# Tuning a minibinder against an HMA domain protein

The target is an HMA domain-containing protein from Thermosphaera aggregans.

Target sequence: MLIGLSFKLLKLKVRSKGCASCTLTAVRHLLKIPGVKGVRAVGDYLIVVMDPSVDHNRVLNNEELNLYYRVVHWEVVEEAPHGFKLSNG

Starting design: SEKELKKLEKIWVEEDKVLNKIDKIVEKGEPISKKDKRKFLRAAKKLAKIDPKFKKLYKIAKKLVKAGNDELFFDLANFFFFQLNKKIAQQ

Co-folded model of the target and the binder:
């Protein structure tokens, strides 16, 4: 599989501030940040996929994210998420 | 609409949960079970019913499950999910 685009991942380890259903609200607001392409929720992590040009601090400082979650640590990974190749389909 | 957004968010959760399980299976180099593929299809069908733009993608995913093509199915499922993310962002 061949991908012609690269992305930046911001891996956020988070603690909920007591609202189990607030993940969707936080995710929706993160998705409105220009250049954010998608979010995955994996265990205690939110994985934010964004254009490499996006300043990840725009995600870390997002008011809605911080309203519902405490970010206990974070990591930026420069990699190309695979899975956008539909040449056979 | 807020009602449509809530439907999209429910589908998002269902797809995210299935894809998290599939990610682990793929990381191990194991074949994706037909059960897990059908869980994804169940969620994708819900979106295809409310937004025709996703209907073509859903039909292709069904064909890939029938054909047993795990690699293309995984690629399409991820693409489908990112298109859902894009749709949610546009609300």
């Amino acid at each position: 599989m061949l991908i012609g685009l690269s992305f930046k991942l911001l891996k956020l380890k988070v603690r909920s501030k007591g609202c189990a259903s607030c993940t969707l609200t936080a995710v929706r607001h993160l998705l409105k940040i220009p250049g954010v392409k998608g979010v995955r929720a994996v265990g205690d992590y939110l994985i934010v996929v964004m254009d490499p040009s996006v300043d990840h601090n725009r995600v870390l400082n997002n008011e809605e994210l911080n309203l519902y979650y405490r970010v206990v640590h974070w990591e930026v990974v420069e990699e190309a998420p695979h899975g956008f190749k539909l040449s056979n389909g | 609409s807020e009602k449509e957004l809530k439907k999209l968010e429910k589908i998002w959760v269902e797809e995210d949960k299935v894809l998290n399980k599939i990610d682990k299976i793929v990381e191990k180099g194991e074949p994706i079970s037909k059960k897990d593929k059908r869980k994804f299809l169940r969620a994708a069908k819900k979106l295809a019913k409310i937004d025709p733009k996703f209907k073509k993608l859903y039909k292709i995913a069904k064909k890939l499950v029938k054909a047993g093509n795990d690699e293309l199915f995984f690629d399409l499922a991820n693409f489908f999910f990112f298109q859902l993310n894009k749709k949610i962002a546009q609300q």

This 91-residue minibinder meets the target with two helices. Helix 1 runs from the target's helical residues Leu24, Val27 and Arg28 to its strand residues Arg40, Ala41 and Val42. Helix 4 also reaches Arg28 and Arg40, along with the target's Leu31, Gly38, Val39, Val49 and Phe84.

All structures, and all judgments of whether binding rises, falls or holds, are computed rather than measured. Every substitution is made in the binder, on the best version so far, called the working design.

## 1. Asn85 to Leu

Asn85, on helix 4, rests against the target's Leu31 and Gly38 and hydrogen-bonds to its Val39 backbone. Swap in Leu and the design ends up a far weaker predicted binder, with no reliable placement on the target. Leucine is similar in size but cannot make that side-chain hydrogen bond, which probably explains the loss. Asn85 stays.

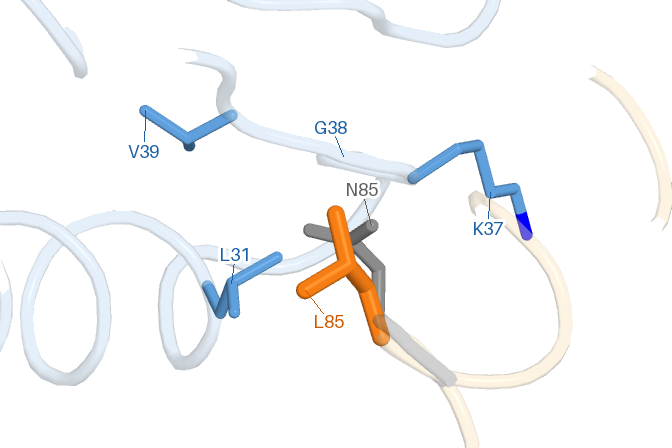
Asn85 to Leu beside the target's Leu31, Gly38 and Val39, with the old side chain gray, the new one orange and target residues blue. Throughout, dashed lines are the polar contacts of just the one model drawn; the text goes by what most predictions agree on, which may be fewer bonds.

## 2. Trp12 to Phe

Trp12, on helix 1, covers the target's Leu24, Val27 and Ala41. As a result of the change to Phe, predicted affinity is lost. The smaller ring keeps Leu24 and Val27 but misses Ala41, the binder shifts, and its Asp16 loses a hydrogen bond to Ala41. Tryptophan's breadth may help seat the helix, and it is kept.

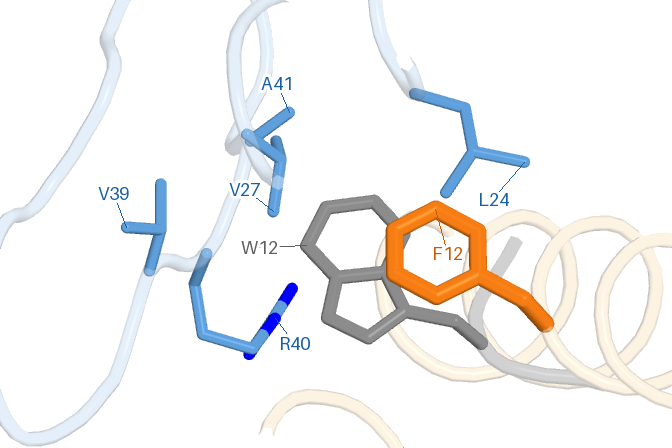
Trp12 to Phe with the target's Leu24, Val27 and Ala41.

## 3. Leu19 to Tyr

Leu19, on helix 1, hydrogen-bonds to the target's Arg40 through its own backbone. With Tyr in place, modelled binding is weaker than for the working design, and the complex becomes uncertain. Tyrosine has the same backbone, so the old contact does not explain this, though the ring may be too bulky. Leu19 remains.

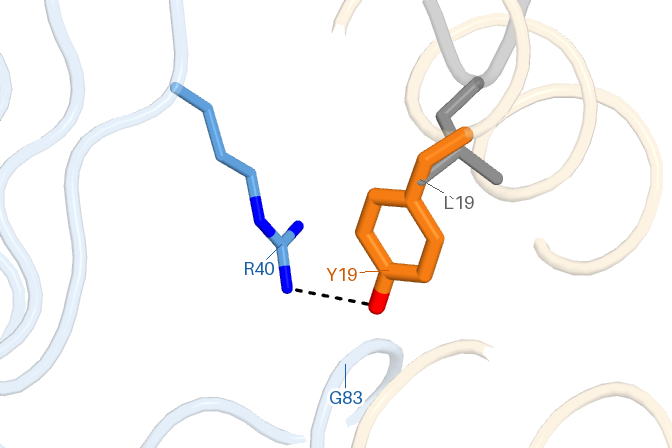
Leu19 to Tyr near the target's Arg40 and Gly83.

## 4. Ala89 to Ile

Ala89, near the end of helix 4, touches the target's Leu31. The change to Ile is a large predicted loss for binding and leaves no trustworthy pose. More hydrophobic surface helps only where it fits, and a branched side chain may hold these helices apart. Alanine is retained.

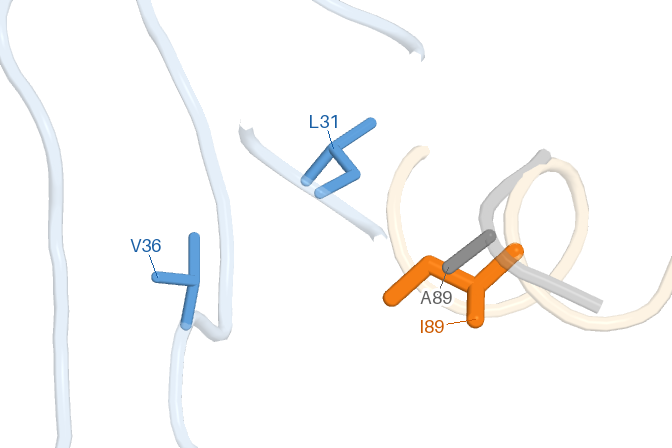
Ala89 to Ile beside the target's Leu31 and Val36.

## 5. Phe81 to Arg

Phe81, on helix 4, lies against the target's Arg40. Modeling suggests that, upon the change to Arg, the binder loses much of its affinity and has no dependable pose. An aromatic ring can pack comfortably on arginine, whereas a second positive charge probably repels it. Phe81 stays.

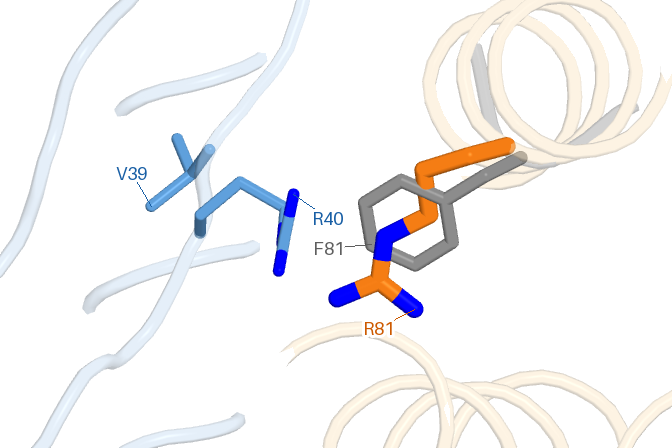
Phe81 to Arg by the target's Val39 and Arg40, with the variant overlaid on the earlier design's pose.

## 6. Leu19 to Trp

Leu19, whose backbone bonds to the target's Arg40, now becomes tryptophan. Swap in this residue and the design is predicted to be a far weaker binder, again without a convincing pose. The larger ring fares worse than tyrosine, which is consistent with limited room. Leucine is kept.

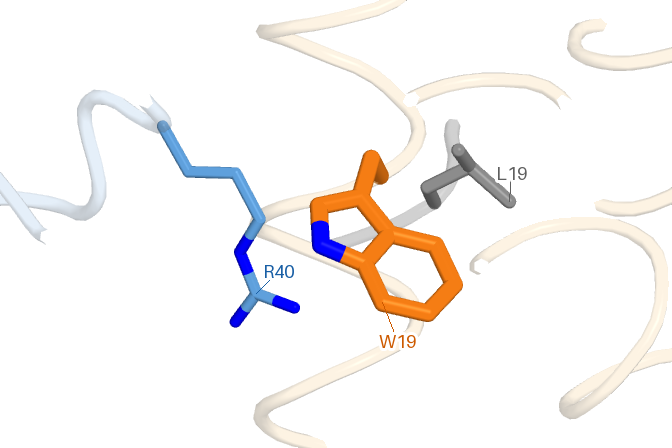
Leu19 to Trp next to the target's Arg40.

## 7. Asn78 to Phe

Asn78, on helix 4, only grazes the target's Arg40. As a result of the change to Phe, predicted affinity is gained. The ring packs on the target's Arg40 and His82, and the binder's Phe74 now reaches His82 too. Filling this underused space apparently outweighs the contacts with Arg40 given up by the binder's Phe81 and by Asp16's salt bridge. Phe78 joins the working design.

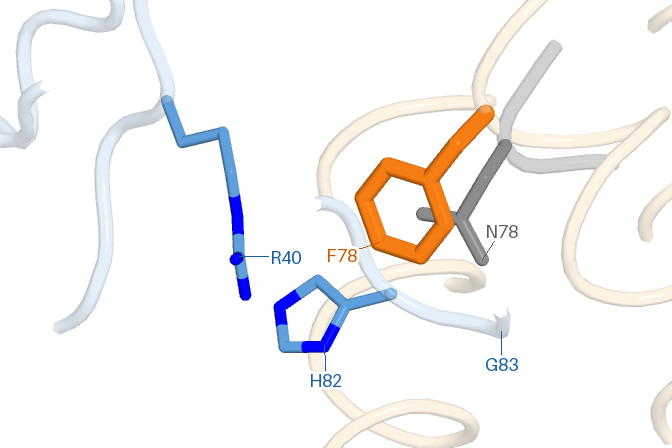
Asn78 to Phe with the target's Arg40, His82 and Gly83.

## 8. Leu72 to Ala and Phe79 to Met

On helix 4, Leu72 has no steady target contact, while Phe79 touches the target's Leu2. With Ala72 and Met79 in place, predicted binding is weaker than for the working design. Methionine still reaches Leu2 and Ala72 stays clear, but the binder's Phe74 leaves the target's His82. Either substitution could have loosened the helix's packing, and neither is kept.

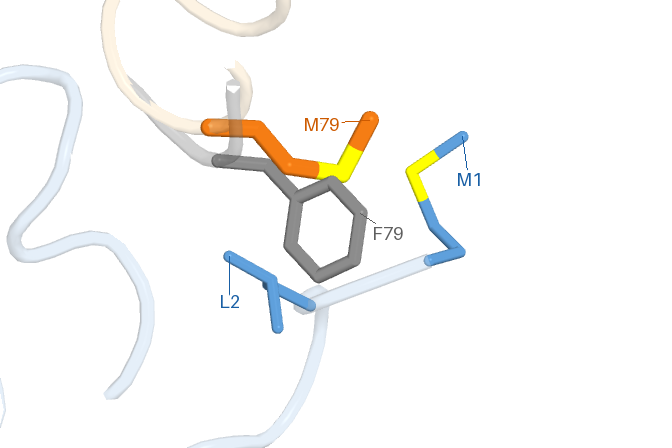
Phe79 to Met beside the target's Met1 and Leu2.

## 9. Asp75 to Tyr

Asp75, on helix 4, brushes the target's His82, Gly83 and Leu86. The change to Tyr is a predicted loss for binding. Tyrosine packs on the target's Met1 and Phe84 and hydrogen-bonds to the Phe84 backbone, while the binder's Asn20 loses the target's Val42. New loop contacts may come at the expense of fit along the strand. Asp75 remains.

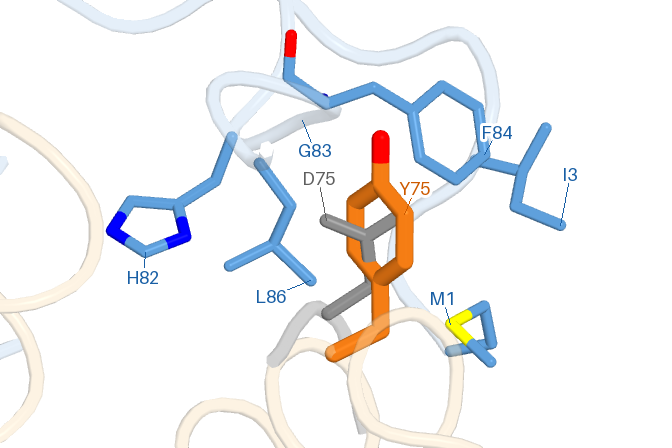
Asp75 to Tyr among the target's Met1, His82, Gly83, Phe84 and Leu86.

## 10. Leu5 to Asp

Leu5, early in helix 1, leans on the target's Arg28. Modeling suggests that, upon the change to Asp, the binder retains about the same affinity. Aspartate hardly reaches Arg28 and forms no salt bridge, although the backbone of the binder's Ile88 gains a hydrogen bond to it. This edge position seems tolerant. The working design keeps Leu5.

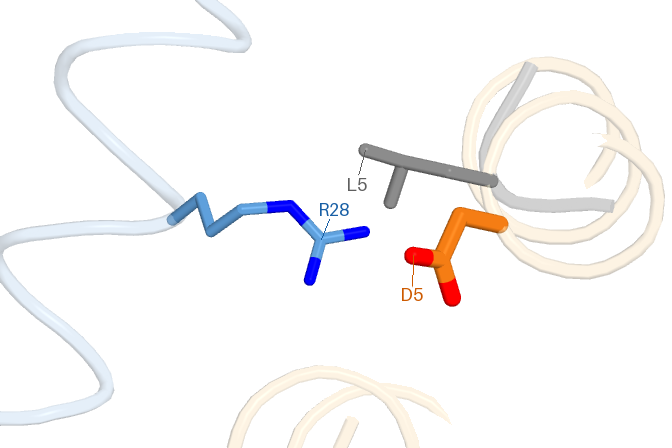
Leu5 to Asp near the target's Arg28.

## 11. Val13 to Asn and Leu72 to Asp

Val13, on helix 1, touches the target's Leu24, while Leu72 makes no lasting target contact. Swap in Asn13 and Asp72 and the design ends up a much weaker predicted binder. Neither new residue holds the target, the pose moves, and the binder's Asp16 leaves the target's Ala41. Lost hydrophobic contact at 13 or disturbed packing within the binder at 72 could be responsible. Both are discarded.

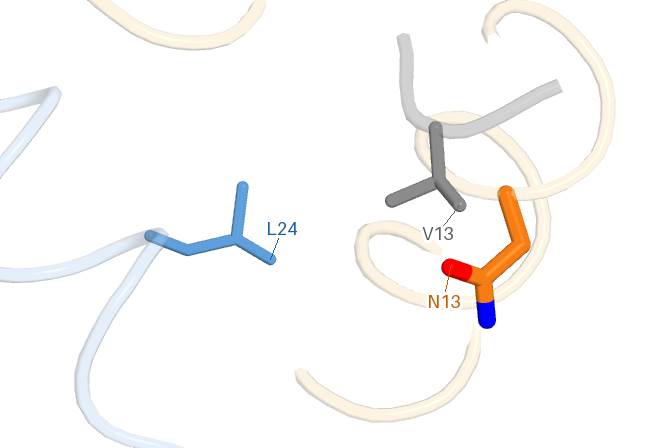
Val13 to Asn beside the target's Leu24.

## 12. Asp16 to Leu and Asp75 to Gly

Asp16, on helix 1, packs on the target's Ala41 and hydrogen-bonds to its backbone, while Asp75 skims the target's His82 loop. As a result of introducing Leu16 and Gly75, much predicted affinity is lost. Leucine touches the target's Arg40 and Ala41 without the hydrogen bond, and glycine makes little contact. The binder's Lys86 also nears the target's like-charged Lys37. The missing bond and glycine's tendency to destabilize helices are both plausible causes. Neither substitution is kept.

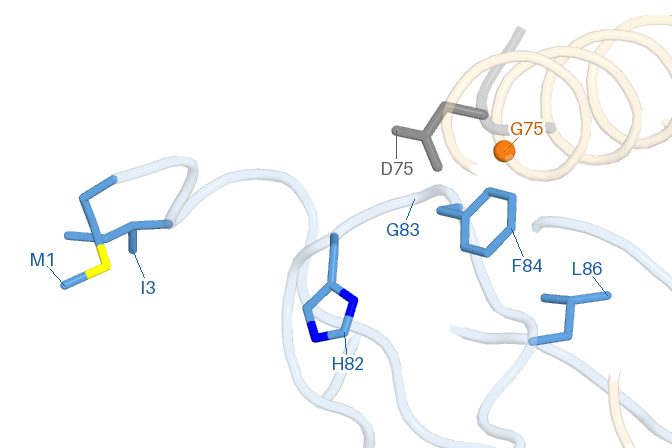
Asp75 to Gly with the target's Met1, His82, Gly83, Phe84 and Leu86.

## 13. Asp23 to Glu

Asp23, on helix 1, forms a salt bridge with the target's Arg40. With Glu in place, predicted binding is stronger than for the working design. The bridge persists, the longer side chain reaches the target's His82, and the binder's Phe82 settles against Arg40. One extra methylene probably lets the same charge sit more comfortably. Glu23 is carried forward.

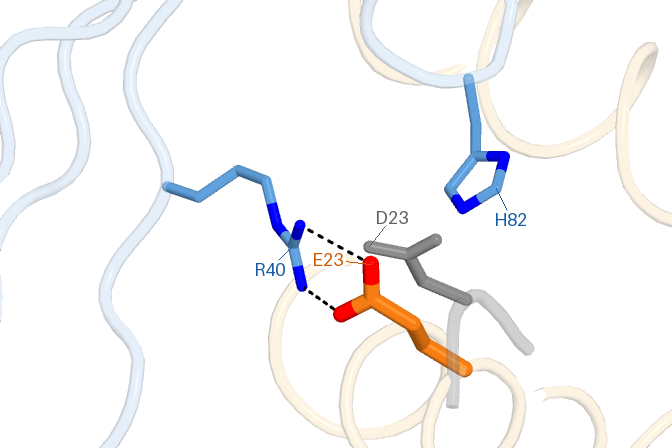
Asp23 to Glu with the target's Arg40 and His82.

## 14. Asp16 to Asn and Phe82 to Leu

Asp16 bonds to the target's Ala41 backbone, and Phe82, on helix 4, contacts the target's Gly38, Arg40, Val49 and Phe84. The change to Asn16 and Leu82 is a predicted gain for binding. Asparagine preserves the hydrogen bond, while leucine packs on the target's Phe7 instead. The binder's Phe81 regains Arg40, and its Ala89 backbone bonds to the target's Lys32, although Glu23 leaves the target's His82. Helix 4 may sit better, but neither substitution can be credited alone. Both enter the working design.

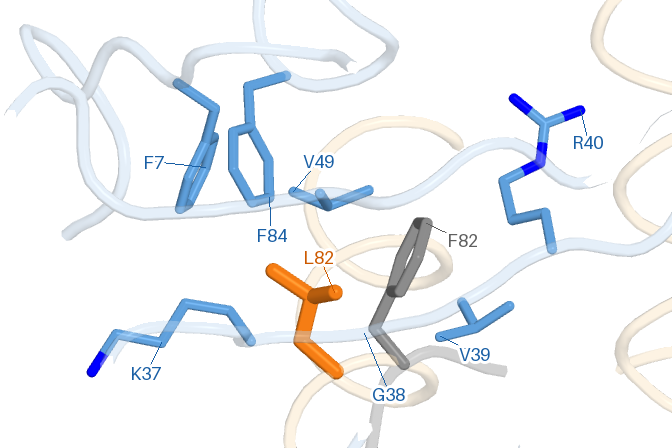
Phe82 to Leu among the target's Phe7, Gly38, Arg40, Val49 and Phe84.

## 15. Leu47 to Ala and Phe74 to Tyr

Leu47, on helix 2, has no steady target contact, and Phe74, on helix 4, now touches the target's Gly83. Modeling suggests that, with Ala47 and Tyr74, the binder retains roughly its affinity. Ala47 stays off the interface and Tyr74 only brushes the target's His82, so both sites may be peripheral. The working design is unchanged.

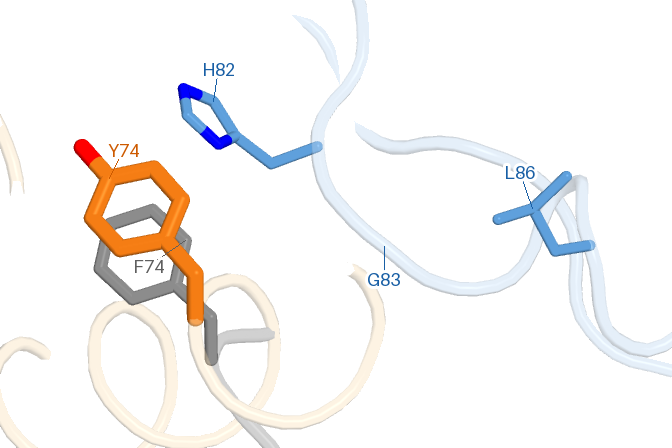
Phe74 to Tyr near the target's His82, Gly83 and Leu86.

## 16. Asn16 to Tyr

Asn16 sits on the target's Ala41 and hydrogen-bonds to its backbone. Swap in Tyr and the design ends up a far weaker predicted binder, with no credible pose. The ring probably crowds the strand and carries its hydroxyl too far out to replace the bond. Asn16 stays.

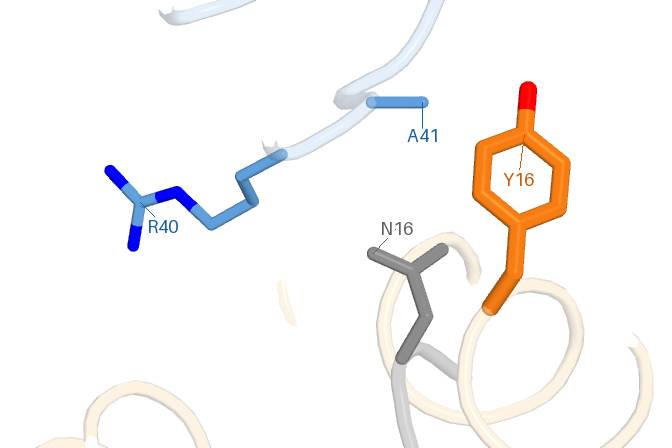
Asn16 to Tyr beside the target's Arg40 and Ala41.

## 17. Asn16 to Thr

The same Asn16, bonded to the target's Ala41, becomes threonine. As a result, predicted affinity falls steeply. Threonine touches Ala41 without a hydrogen bond, and the binder's Ala89 loses its bond to the target's Lys32. Being small and polar seems insufficient without the reach and shape that Asp and Asn share. Asparagine is retained.

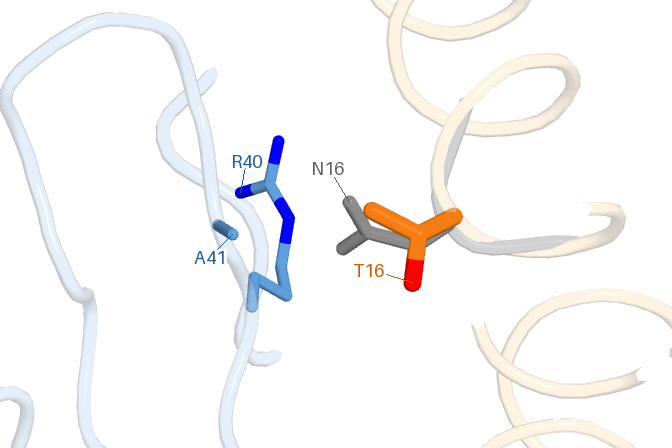
Asn16 to Thr beside the target's Arg40 and Ala41.

## 18. Leu82 to Gln

Leu82 packs on the target's Phe7. With Gln in place, modelled binding is much weaker than for the working design. Glutamine finds no steady partner, the binder's Asn85 and Ala89 lose their hydrogen bonds, and its Glu9 loses a salt bridge to the target's Arg28. This largely nonpolar site probably needs a hydrophobic anchor, so Leu82 remains.

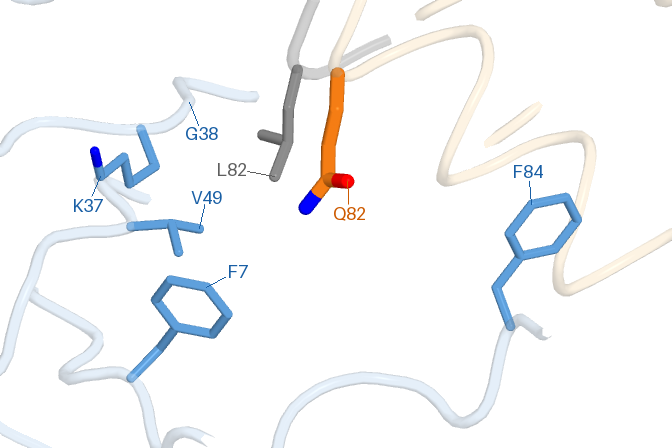
Leu82 to Gln among the target's Phe7, Gly38, Val49 and Phe84.

## 19. Ile88 to Leu

Ile88, on helix 4, contacts the target's Arg28 and Leu31. The change to Leu is predicted to be about binding-neutral. Leucine keeps both contacts, though the binder's Val13 leaves the target's Leu24 and Ala89 loses its hydrogen bond. Either hydrophobic shape appears to serve, and Ile88 is kept.

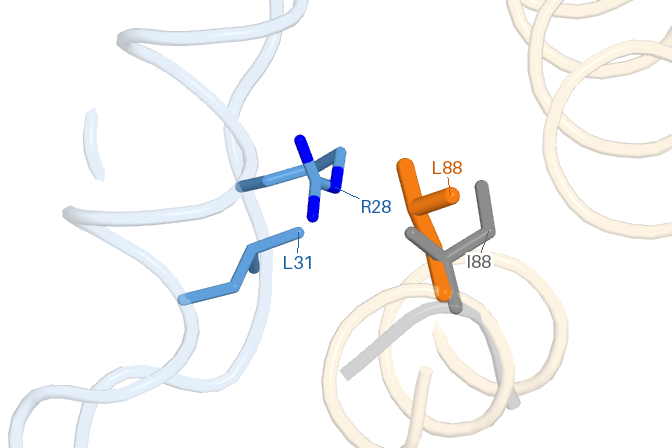
Ile88 to Leu with the target's Arg28 and Leu31.

## What the predictions favor

The best design is the one from design 14, combining Asp16 to Asn, Asp23 to Glu, Asn78 to Phe and Phe82 to Leu. It is predicted to bind far better than the start, with a confidently modelled interface.

Final sequence: SEKELKKLEKIWVEENKVLNKIEKIVEKGEPISKKDKRKFLRAAKKLAKIDPKFKKLYKIAKKLVKAGNDELFFDLAFFFFLQLNKKIAQQ

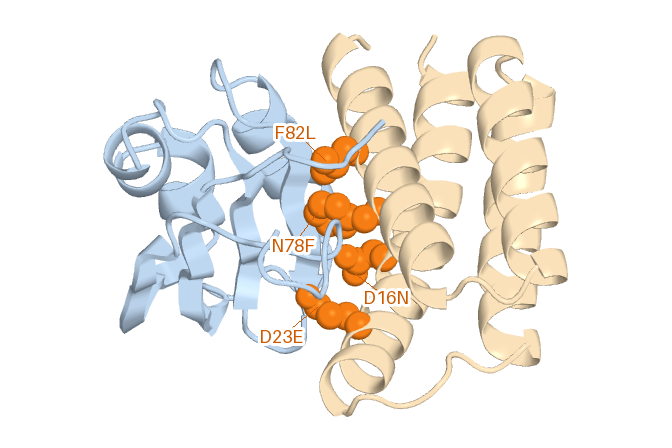
The final complex, with the target pale blue, the binder pale orange and side chains that differ from the start as orange spheres.

Along the target's strand, the predictions favor precisely placed hydrogen bonds: binder Asn16 (or Asp) and Asn20 to the Ala41 backbone, and Asn85 to the Val39 backbone. Around the target's Arg40, they favor Glu23 for a salt bridge and aromatic rings at 78 and 81.

Hydrophobic positions appear to need the appropriate size: a broad Trp12 over the target's Leu24 and Val27, Leu82 against its Phe7, and Ile or Leu at 88 with a small Ala89 against its Leu31.

The predictions discourage large rings at binder positions 16, 19 and 75, Thr at 16, Leu at 85, positive charge at 81, polar Gln at 82 and branched bulk at 89. Added contacts seem to help only when the bonds to the target's strand and the seating of both helices survive.